# Nanobody changes at the surface of a Levilactobacillus MarR-type protein

The target was an HTH marR-type domain-containing protein from Levilactobacillus.

Target sequence: MNTIFEDNIGRNLKTLNNLVEKKLNNDLRSLGVNLTGTQMSVLMQLFTNQGTPLTQKQIETELKLSHPTTRGINKRLVKAGLVETQVVPTDKRQVQLQLTAKGQELITTYSSQLEKQVALVETQMLRGISPETQTVVLAAIRTMIHNMA

Starting nanobody, numbered sequentially along the chain: QVQLVESGGGLVQAGDSLRLSCAASGRLSGVYAMAWFRQAPGKEREFVAAIRWFSGDTYYADSVRGRFTISKDNAKNTVNLRMNSLKSEDTAIYYCAAGAAFSEVLLRAEVGYDYWGQGTQVTVSS

Folding the sequences together gives this model.
């Protein structure tokens, strides 16, 4: 029965994600950015939400991260001086995050290069797949994400 | 979430220019590209132009390249489409879209965009 854990959709998605994540982390290191791709994704979410903090739960939902993973990332970003946290004024059980000036400057400095690197990884991942099939694949993945939400 | 509001549509004559605007409001987290699509009567909605949010790299359908220009104003969270040398074939409802599409193929596809405006009518008379 060992074959039922091999070559299924879920296992292949995990393998693909691990390979993509490794590539993005290596690309960030090559740019001199000492952050993982996931840590950078949190910063980018905060940057695109200019002027409005995000709750930790909103970050978890948008990036599909576990609560412990999100807490660990947030702790590291706070220690690096890139984000600050506070309790939500209307619900003290919730934590919200926003970029510090240092965090803002980091994203402003690197955002164009990071966007290009993500686009290159996406292009490499999709090489050899027809344009029609690429759109079908994305639609299917979004449906699967919706089903598991 | 994100709300997109198009403006600037109208009735013009062939050869005229028109400028569409799309204002984005609400929570913009996760938006990395914005685009214009259009739908002529009796046809499927088709890609017109896209712009990457951070780099500003632009992409165009062949039918509009050289005539249309997409641009963005990050301070106002707006995307504009300047349409020059308009033809009757450009008559359509123009939709603004926003999402996380990154590959060049997916930037040109509806599935690459999560948020859509209600559309603005452009009518080009001959």
């Amino acid at each position: 029965m060992n074959t039922i854990f091999e070559d299924n959709i879920g296992r292949n998605l995990k393998t693909l994600n691990n390979l993509v994540e490794k590539k993005l982390n290596n690309d960030l290191r090559s740019l001199g950015v000492n952050l993982t791709g996931t840590q950078m994704s949190v910063l980018m979410q905060l940057f695109t939400n200019q002027g409005t903090p995000l709750t930790q739960k909103q970050i978890e939902t948008e990036l599909k991260l576990s609560h412990p993973t999100t807490r660990g990332i947030n702790k590291r970003l706070v220690k690096a001086g890139l984000v600050e946290t506070q309790v939500v004024p209307t619900d003290k059980r919730q934590v919200q995050l926003q970029l510090t000036a240092k965090g803002q400057e980091l994203i402003t400095t690197y955002s164009s290069q990071l966007e290009k690197q993500v686009a290159l990884v996406e292009t490499q991942m999709l090489r050899g797949i027809s344009p029609e099939t690429q759109t079908v694949v994305l639609a299917a993945i979004r449906t699967m994400i919706h089903n598991m939400a | 979430q994100v709300q997109l509001v198009e403006s600037g549509g109208g009735l013009v004559q062939a050869g005229d220019s028109l400028r569409l605007s799309c204002a984005a409001s609400g929570r913009l987290s996760g938006v990395y590209a914005m685009a214009w699509f259009r739908q002529a009567p009796g046809k499927e909605r088709e890609f017109v132009a896209a712009i990457r949010w951070f780099s500003g790299d632009t992409y165009y359908a062949d039918s509009v390249r050289g005539r249309f220009t997409i641009s963005k104003d990050n301070a106002k969270n707006t995307v504009n489409l300047r349409m020059n040398s308009l033809k009757s074939e450009d008559t359509a409802i123009y939709y603004c879209a926003a999402g996380a599409a990154f590959s060049e193929v997916l930037l040109r596809a509806e599935v690459g965009y999560d948020y859509w405006g209600q559309g603005t009518q452009v009518t080009v008379s001959s």

All structures and outcomes here were computed predictions, not laboratory measurements.

## The CDR3 and CDR1 contacts

The first round made the change S103Q in the binder's CDR3, where serine grazed target E122, L126 and Q134. The variant was predicted to hold the target far less firmly than its parent, the best design so far, which was replaced only when a round improved on it. No reliable pose emerged, and serine's faint contacts did not explain why.

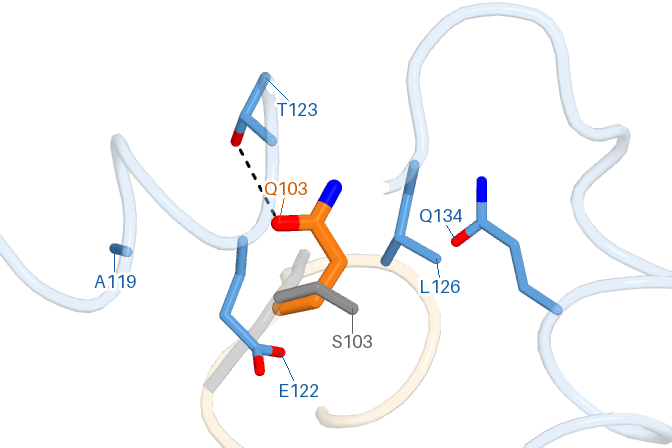
S103Q near target E122, L126 and Q134, with the old side chain gray, the new one orange and target residues blue. Dashes in these pictures mark polar contacts in a single prediction; the text goes by what most predictions agree on, which may be fewer bonds.

Round 2 tried G30V in CDR1, where the glycine backbone hydrogen-bonded to target Q45 and T48. The change was predicted to weaken binding. Valine lost both bonds and only brushed target E62, perhaps because its branched side chain kept the loop from lying close.

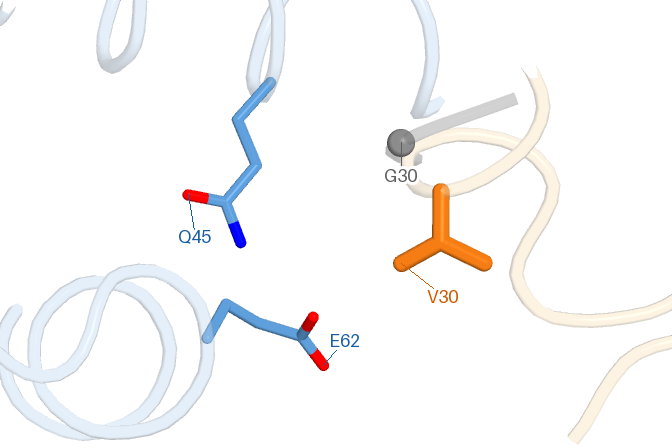
G30V with target Q45 and E62.

Round 3 returned to the lightly engaged serine with S103D. The variant showed much poorer predicted binding. It had no dependable pose, although repulsion between aspartate and target E122 was a plausible cause.

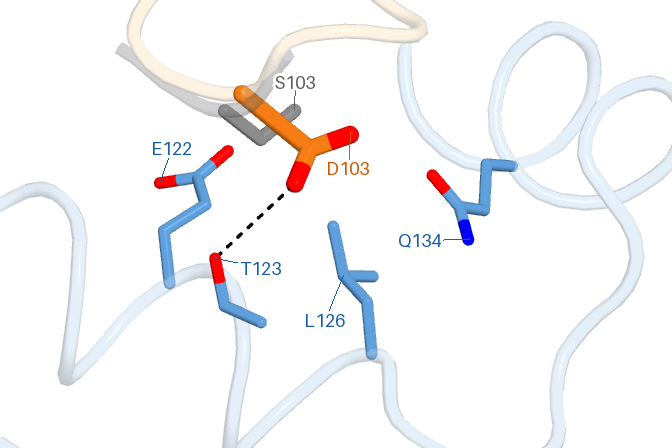
S103D with target E122, T123, L126 and Q134.

Round 4 combined L28R and Y32L in CDR1 with R52F in CDR2. L28 had skimmed target T48 and N49, Y32 had rested on target M44, and R52 on target E115. The result was a predicted loss of affinity. R28 reached target Q50 and F52 still met E115, but L32 gave up M44. Lost aromatic packing or the missing positive charge beside E115 could have been responsible.

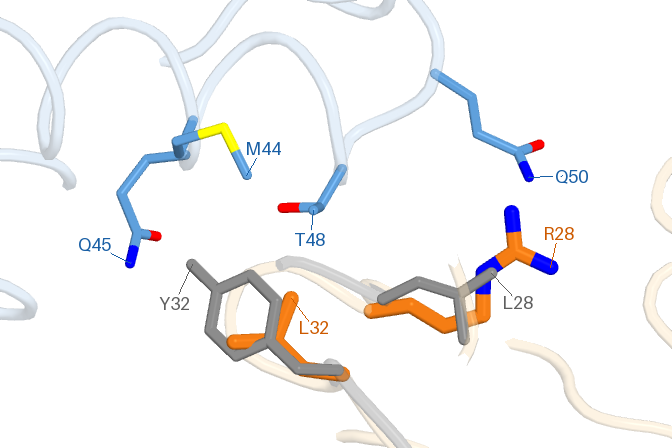
L28R and Y32L with target M44, Q45, T48 and Q50.

## CDR3 along the target's helices

Round 5 introduced L106Y, replacing a CDR3 leucine that lay against target T135 and L138. This binder was predicted to hold the target more firmly and became the parent. Tyrosine kept L138, traded T135 for target E122, L126 and Q134, and hydrogen-bonded to the Q134 backbone. Its ring probably bridged the two helices while its hydroxyl supplied a polar anchor.

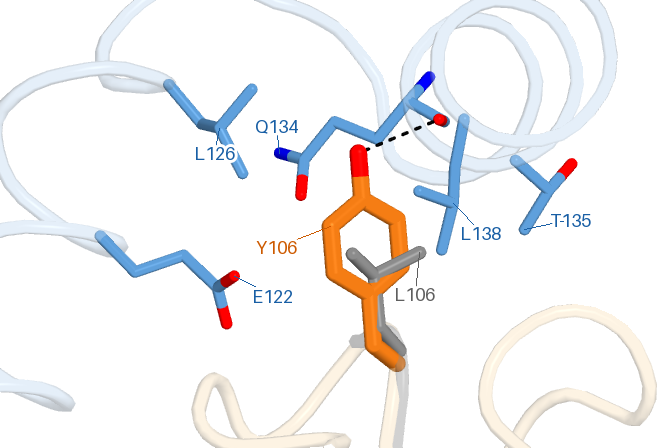
L106Y with target E122, L126, Q134, T135 and L138.

Round 6 joined G30N, F102L and S103Q. In the new parent, G30 only grazed target Q45, F102 covered target E115, V118 and A119, and S103 hydrogen-bonded to target E122. The set was predicted to leave binding about unchanged and was not kept. N30 brushed target E62, L102 preserved phenylalanine's contacts, and Q103 kept a backbone bond to E122 while reaching target L126 and Q134. Glutamine's effect at 103 thus appeared to depend on the surrounding residues.

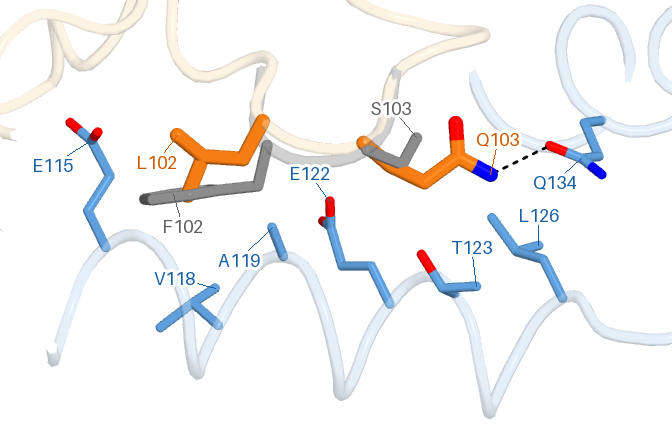
S103Q and F102L with target E115, V118, A119, E122, L126 and Q134.

Round 7 made R27Q in CDR1, with Y106W and Y113D in CDR3. R27 had formed a salt bridge with target E62 and lain against target N49, L54 and Q58; Y106 had spanned the helices, and Y113 had no consistent partner. The variant showed much poorer predicted binding. Q27 retained only a hydrogen bond to E62, W106 kept most of tyrosine's contacts, and D113 barely reached target R142. Losing arginine's charge and reach may have mattered, but no change was tested alone.

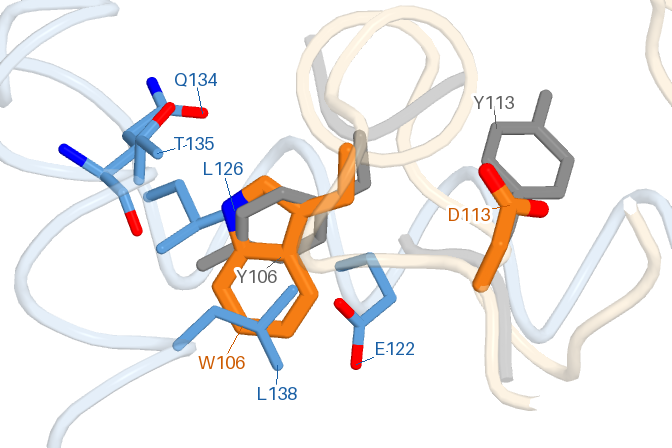
Y106W and Y113D with target E122, L126, Q134, T135 and L138.

## CDR2 and the surface around target E115

Round 8 combined F54G in CDR2 with F102M and S103H. F54 had nestled among target M44, F47, T48, S111 and E115, while F102 and S103 met the target helix from E115 to E122. A large loss of affinity was predicted. G54 retained just the backbone bond to E115, M102 lost target A119, and H103 lacked serine's bonds to E122. Removing the well-surrounded ring at 54 was a likely contributor.

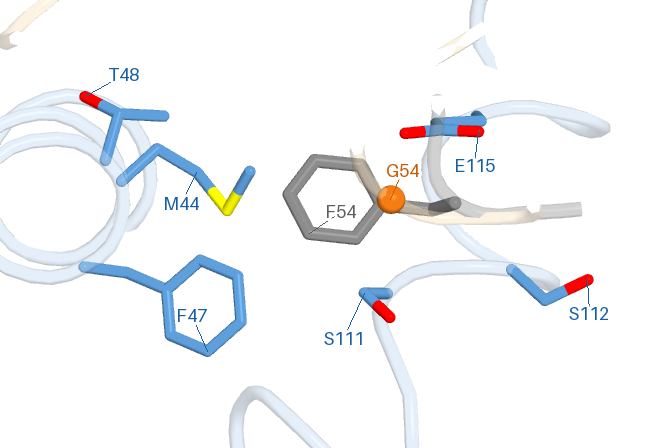
F54G with target M44, F47, T48, S111 and E115.

Round 9 brought together R52H, F54H and V111W. R52 and F54 both touched target E115, and V111 in CDR3 sat against target T135, L138 and A139. The binder was predicted to hold the target far less firmly. No pose was trustworthy, so a more polar ring at 54 and crowding at 111 remained only possible causes.

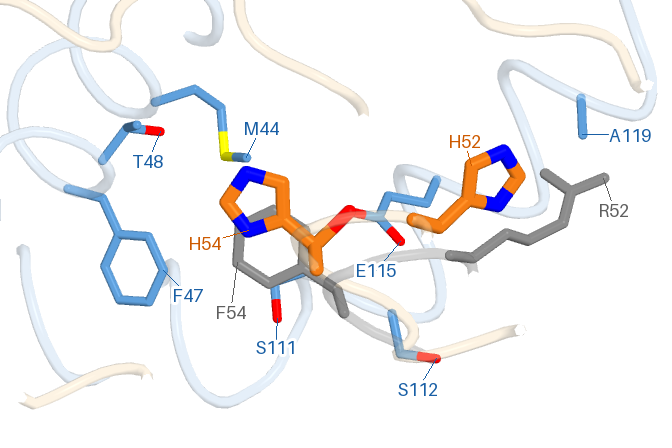
F54H and R52H with target M44, F47, T48, S111 and E115.

Round 10 tested S55D, at a CDR2 serine that hydrogen-bonded to target E115 through both backbone and side chain. The change was predicted to weaken binding sharply. The model found no convincing pose; presumably a carboxylate was a poor substitute for a hydroxyl donating to glutamate.

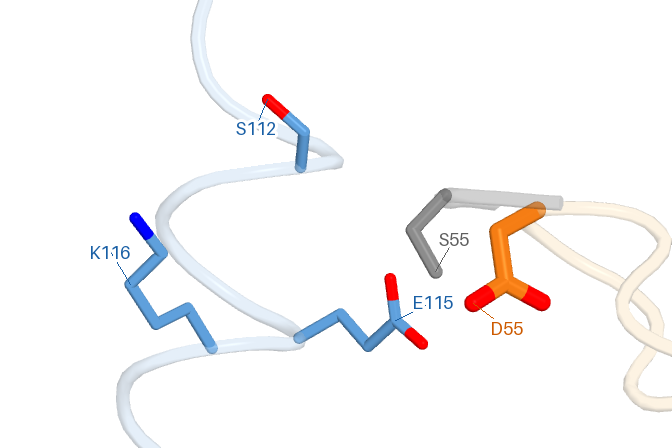
S55D with target S112, E115 and K116.

Round 11 applied R27A, Y32T and S55K, at residues that had engaged target E62, M44 and E115, respectively, among others. The variant showed much poorer predicted binding. Its pose was unresolved. Lysine's favorable charge for E115 did not rescue the set, which had removed a salt bridge, a ring and a small hydrogen-bond donor at once.

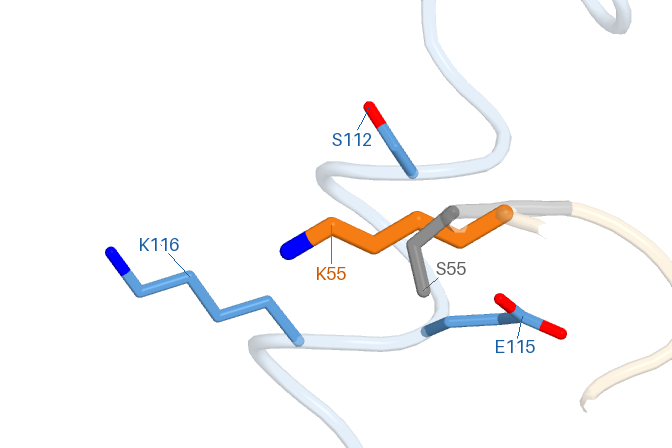
S55K with target S112, E115 and K116.

## The central CDR3 residues and the CDR1 edge

Round 12 paired F102L and S103Q with V105T. F102 and S103 still met the target helix from E115 to E122, and V105 lay against target P131 and Q134. A gain in affinity was predicted, and all three changes entered the parent. L102 kept its predecessor's contacts, Q103 extended to target T123 and L126, and T105 added a hydrogen bond to Q134. Threonine, shaped like valine but bearing a hydroxyl, plausibly helped, although the comparison with round 6 could not separate its effect from the absence of G30N.

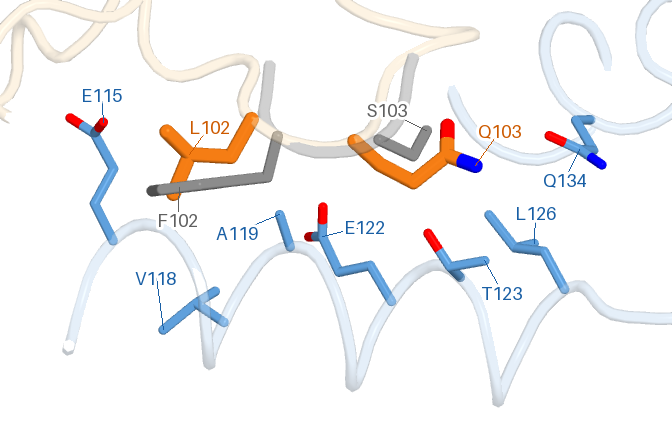
S103Q and F102L with target E115, V118, A119, E122, T123 and L126.

Round 13 tried S29K in CDR1, where serine touched target Q45 and N49 and hydrogen-bonded to target E62. The binder was predicted to hold the target about as firmly, and the parent stayed. Lysine leaned on E62 and binder R27 gained a bond to N49, while binder G30 lost its backbone bonds. These shifts may have cancelled out.

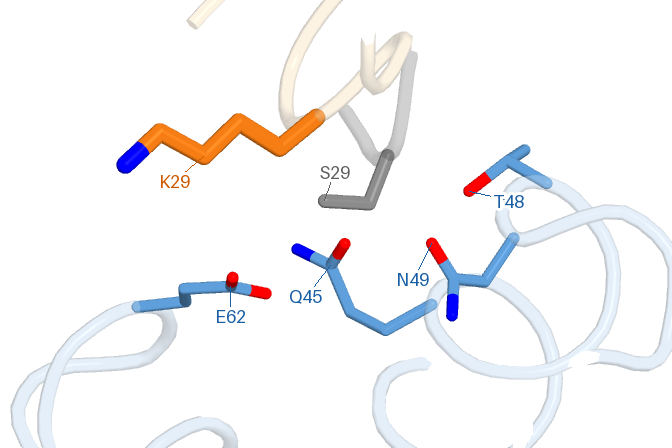
S29K with target Q45, T48, N49 and E62.

Round 14 made V31E, at a CDR1 valine in marginal contact with target T48. The change was predicted to weaken binding severely. No credible pose remained. The old contact explained little, though a new negative charge near target E115 might have been unfavorable.

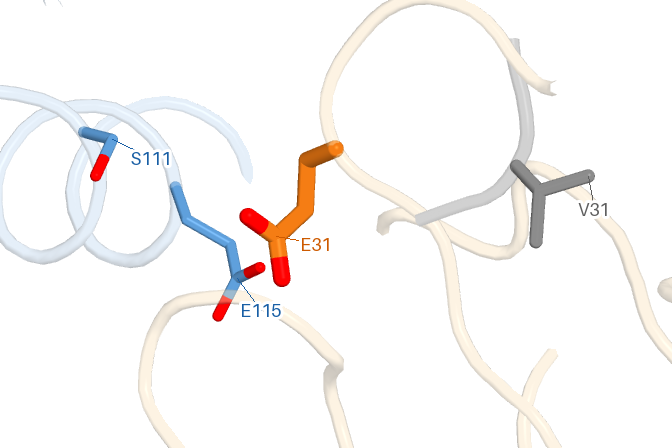
V31E laid onto the parent's pose, with target S111 and E115.

## The CDR3 footprint from target E115 to R142

Round 15 combined L102Y, Q103S and Y106L, whose parent residues together covered the target from E115 to L138. The variant showed much poorer predicted binding. Y102 rested only on target V118, S103 no longer reached target T123 or L126, and L106 lacked both L126 and the bond to the target's Q134 backbone. The shrunken footprint probably contributed, in keeping with round 5.

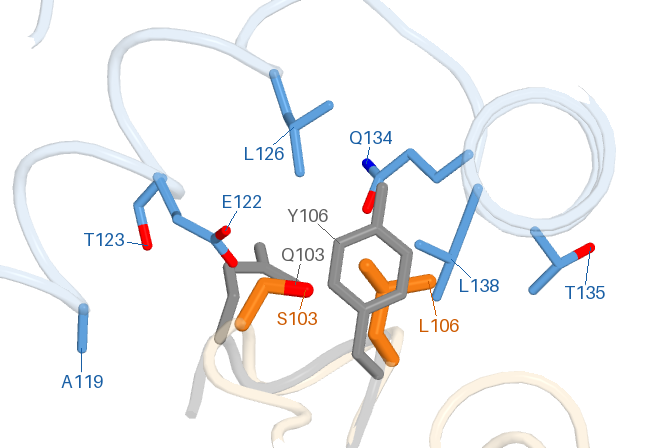
Y106L and Q103S with target E122, T123, L126, Q134, T135 and L138.

Round 16 introduced V111P, where valine lay against target T135, L138 and A139 and its backbone bonded to target R142. A loss of affinity was predicted. Proline preserved all these contacts, so they offered no explanation; its ring may have strained the loop.

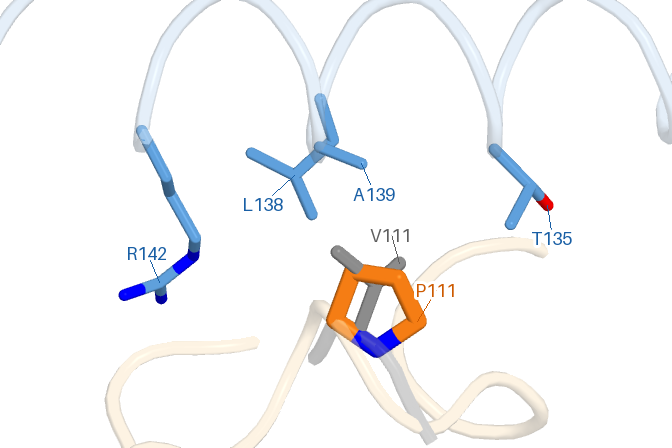
V111P with target T135, L138, A139 and R142.

Round 17 tested L102Y alone, at the leucine covering target E115, V118 and A119. The binder was predicted to hold the target less firmly. Tyrosine touched the same residues, but since phenylalanine had been tolerated earlier, the added hydroxyl may have fitted poorly. The milder decline suggested that the other changes in round 15 had also carried a cost.

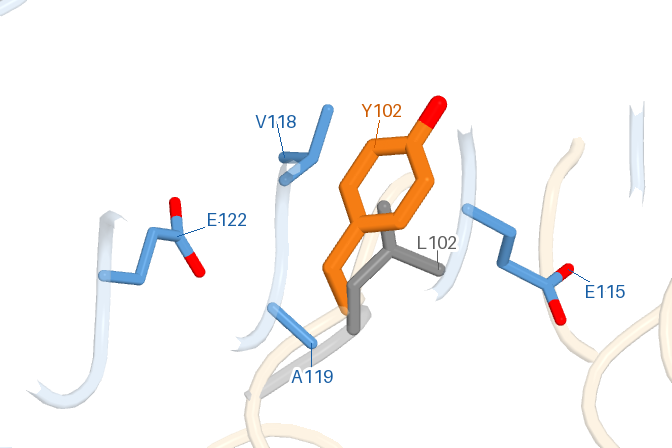
L102Y with target E115, V118, A119 and E122.

Round 18 combined S55D, Q103R and D114L. S55 had bonded to target E115, Q103 to target E122, and D114 in CDR3 had formed a salt bridge with target R142. The set was predicted to weaken binding greatly. No reliable pose was found. S55D alone had done the same in an earlier parent, so the other two changes could not be judged.

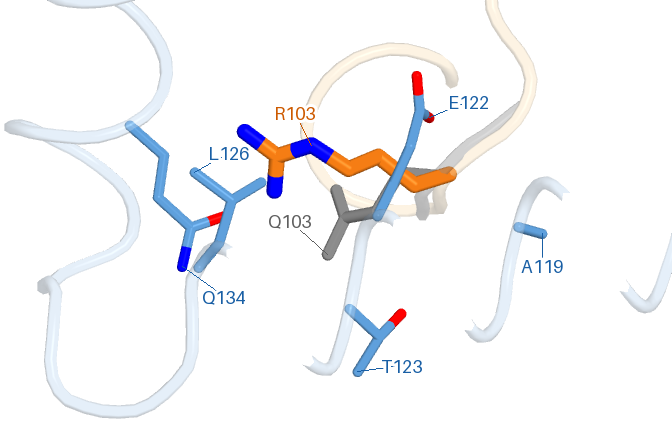
Q103R laid onto the parent's pose, with target E122, T123, L126 and Q134.

## The complete interface

The best design came from round 12 and carried F102L, S103Q, V105T and L106Y. Its predicted binding was far better than that of the starting nanobody, and the modelled interface was moderately confident.

Final sequence: QVQLVESGGGLVQAGDSLRLSCAASGRLSGVYAMAWFRQAPGKEREFVAAIRWFSGDTYYADSVRGRFTISKDNAKNTVNLRMNSLKSEDTAIYYCAAGAALQETYLRAEVGYDYWGQGTQVTVSS

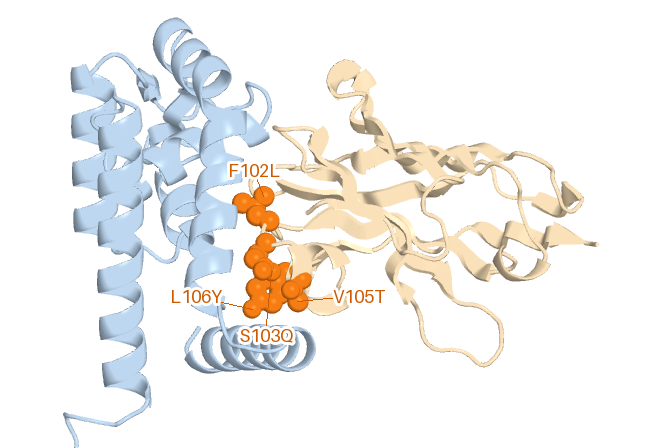
The final complex, with the target pale blue, the binder pale orange and the changed side chains as orange spheres.

The predictions favored a CDR3 that combined packing with uncharged hydrogen bonding. The clearest preference was tyrosine at binder position 106, against target L126, Q134 and L138. Leucine at 102, glutamine at 103 and threonine at 105 were favored as a group beside it, while valine suited 111, near target T135 and A139.

Elsewhere, the favored designs retained the binder's small S55 hydroxyl at target E115, aromatic F54 and Y32 near target M44 and T48, and glycine at 30. They also kept R27 opposite target E62 and D114 opposite target R142, although these salt bridges and the two rings were altered only in combinations. The predictions argued against acidic residues at binder positions 31, 55 and 103, near the target's glutamates, and against valine at 30, tyrosine at 102 and proline at 111.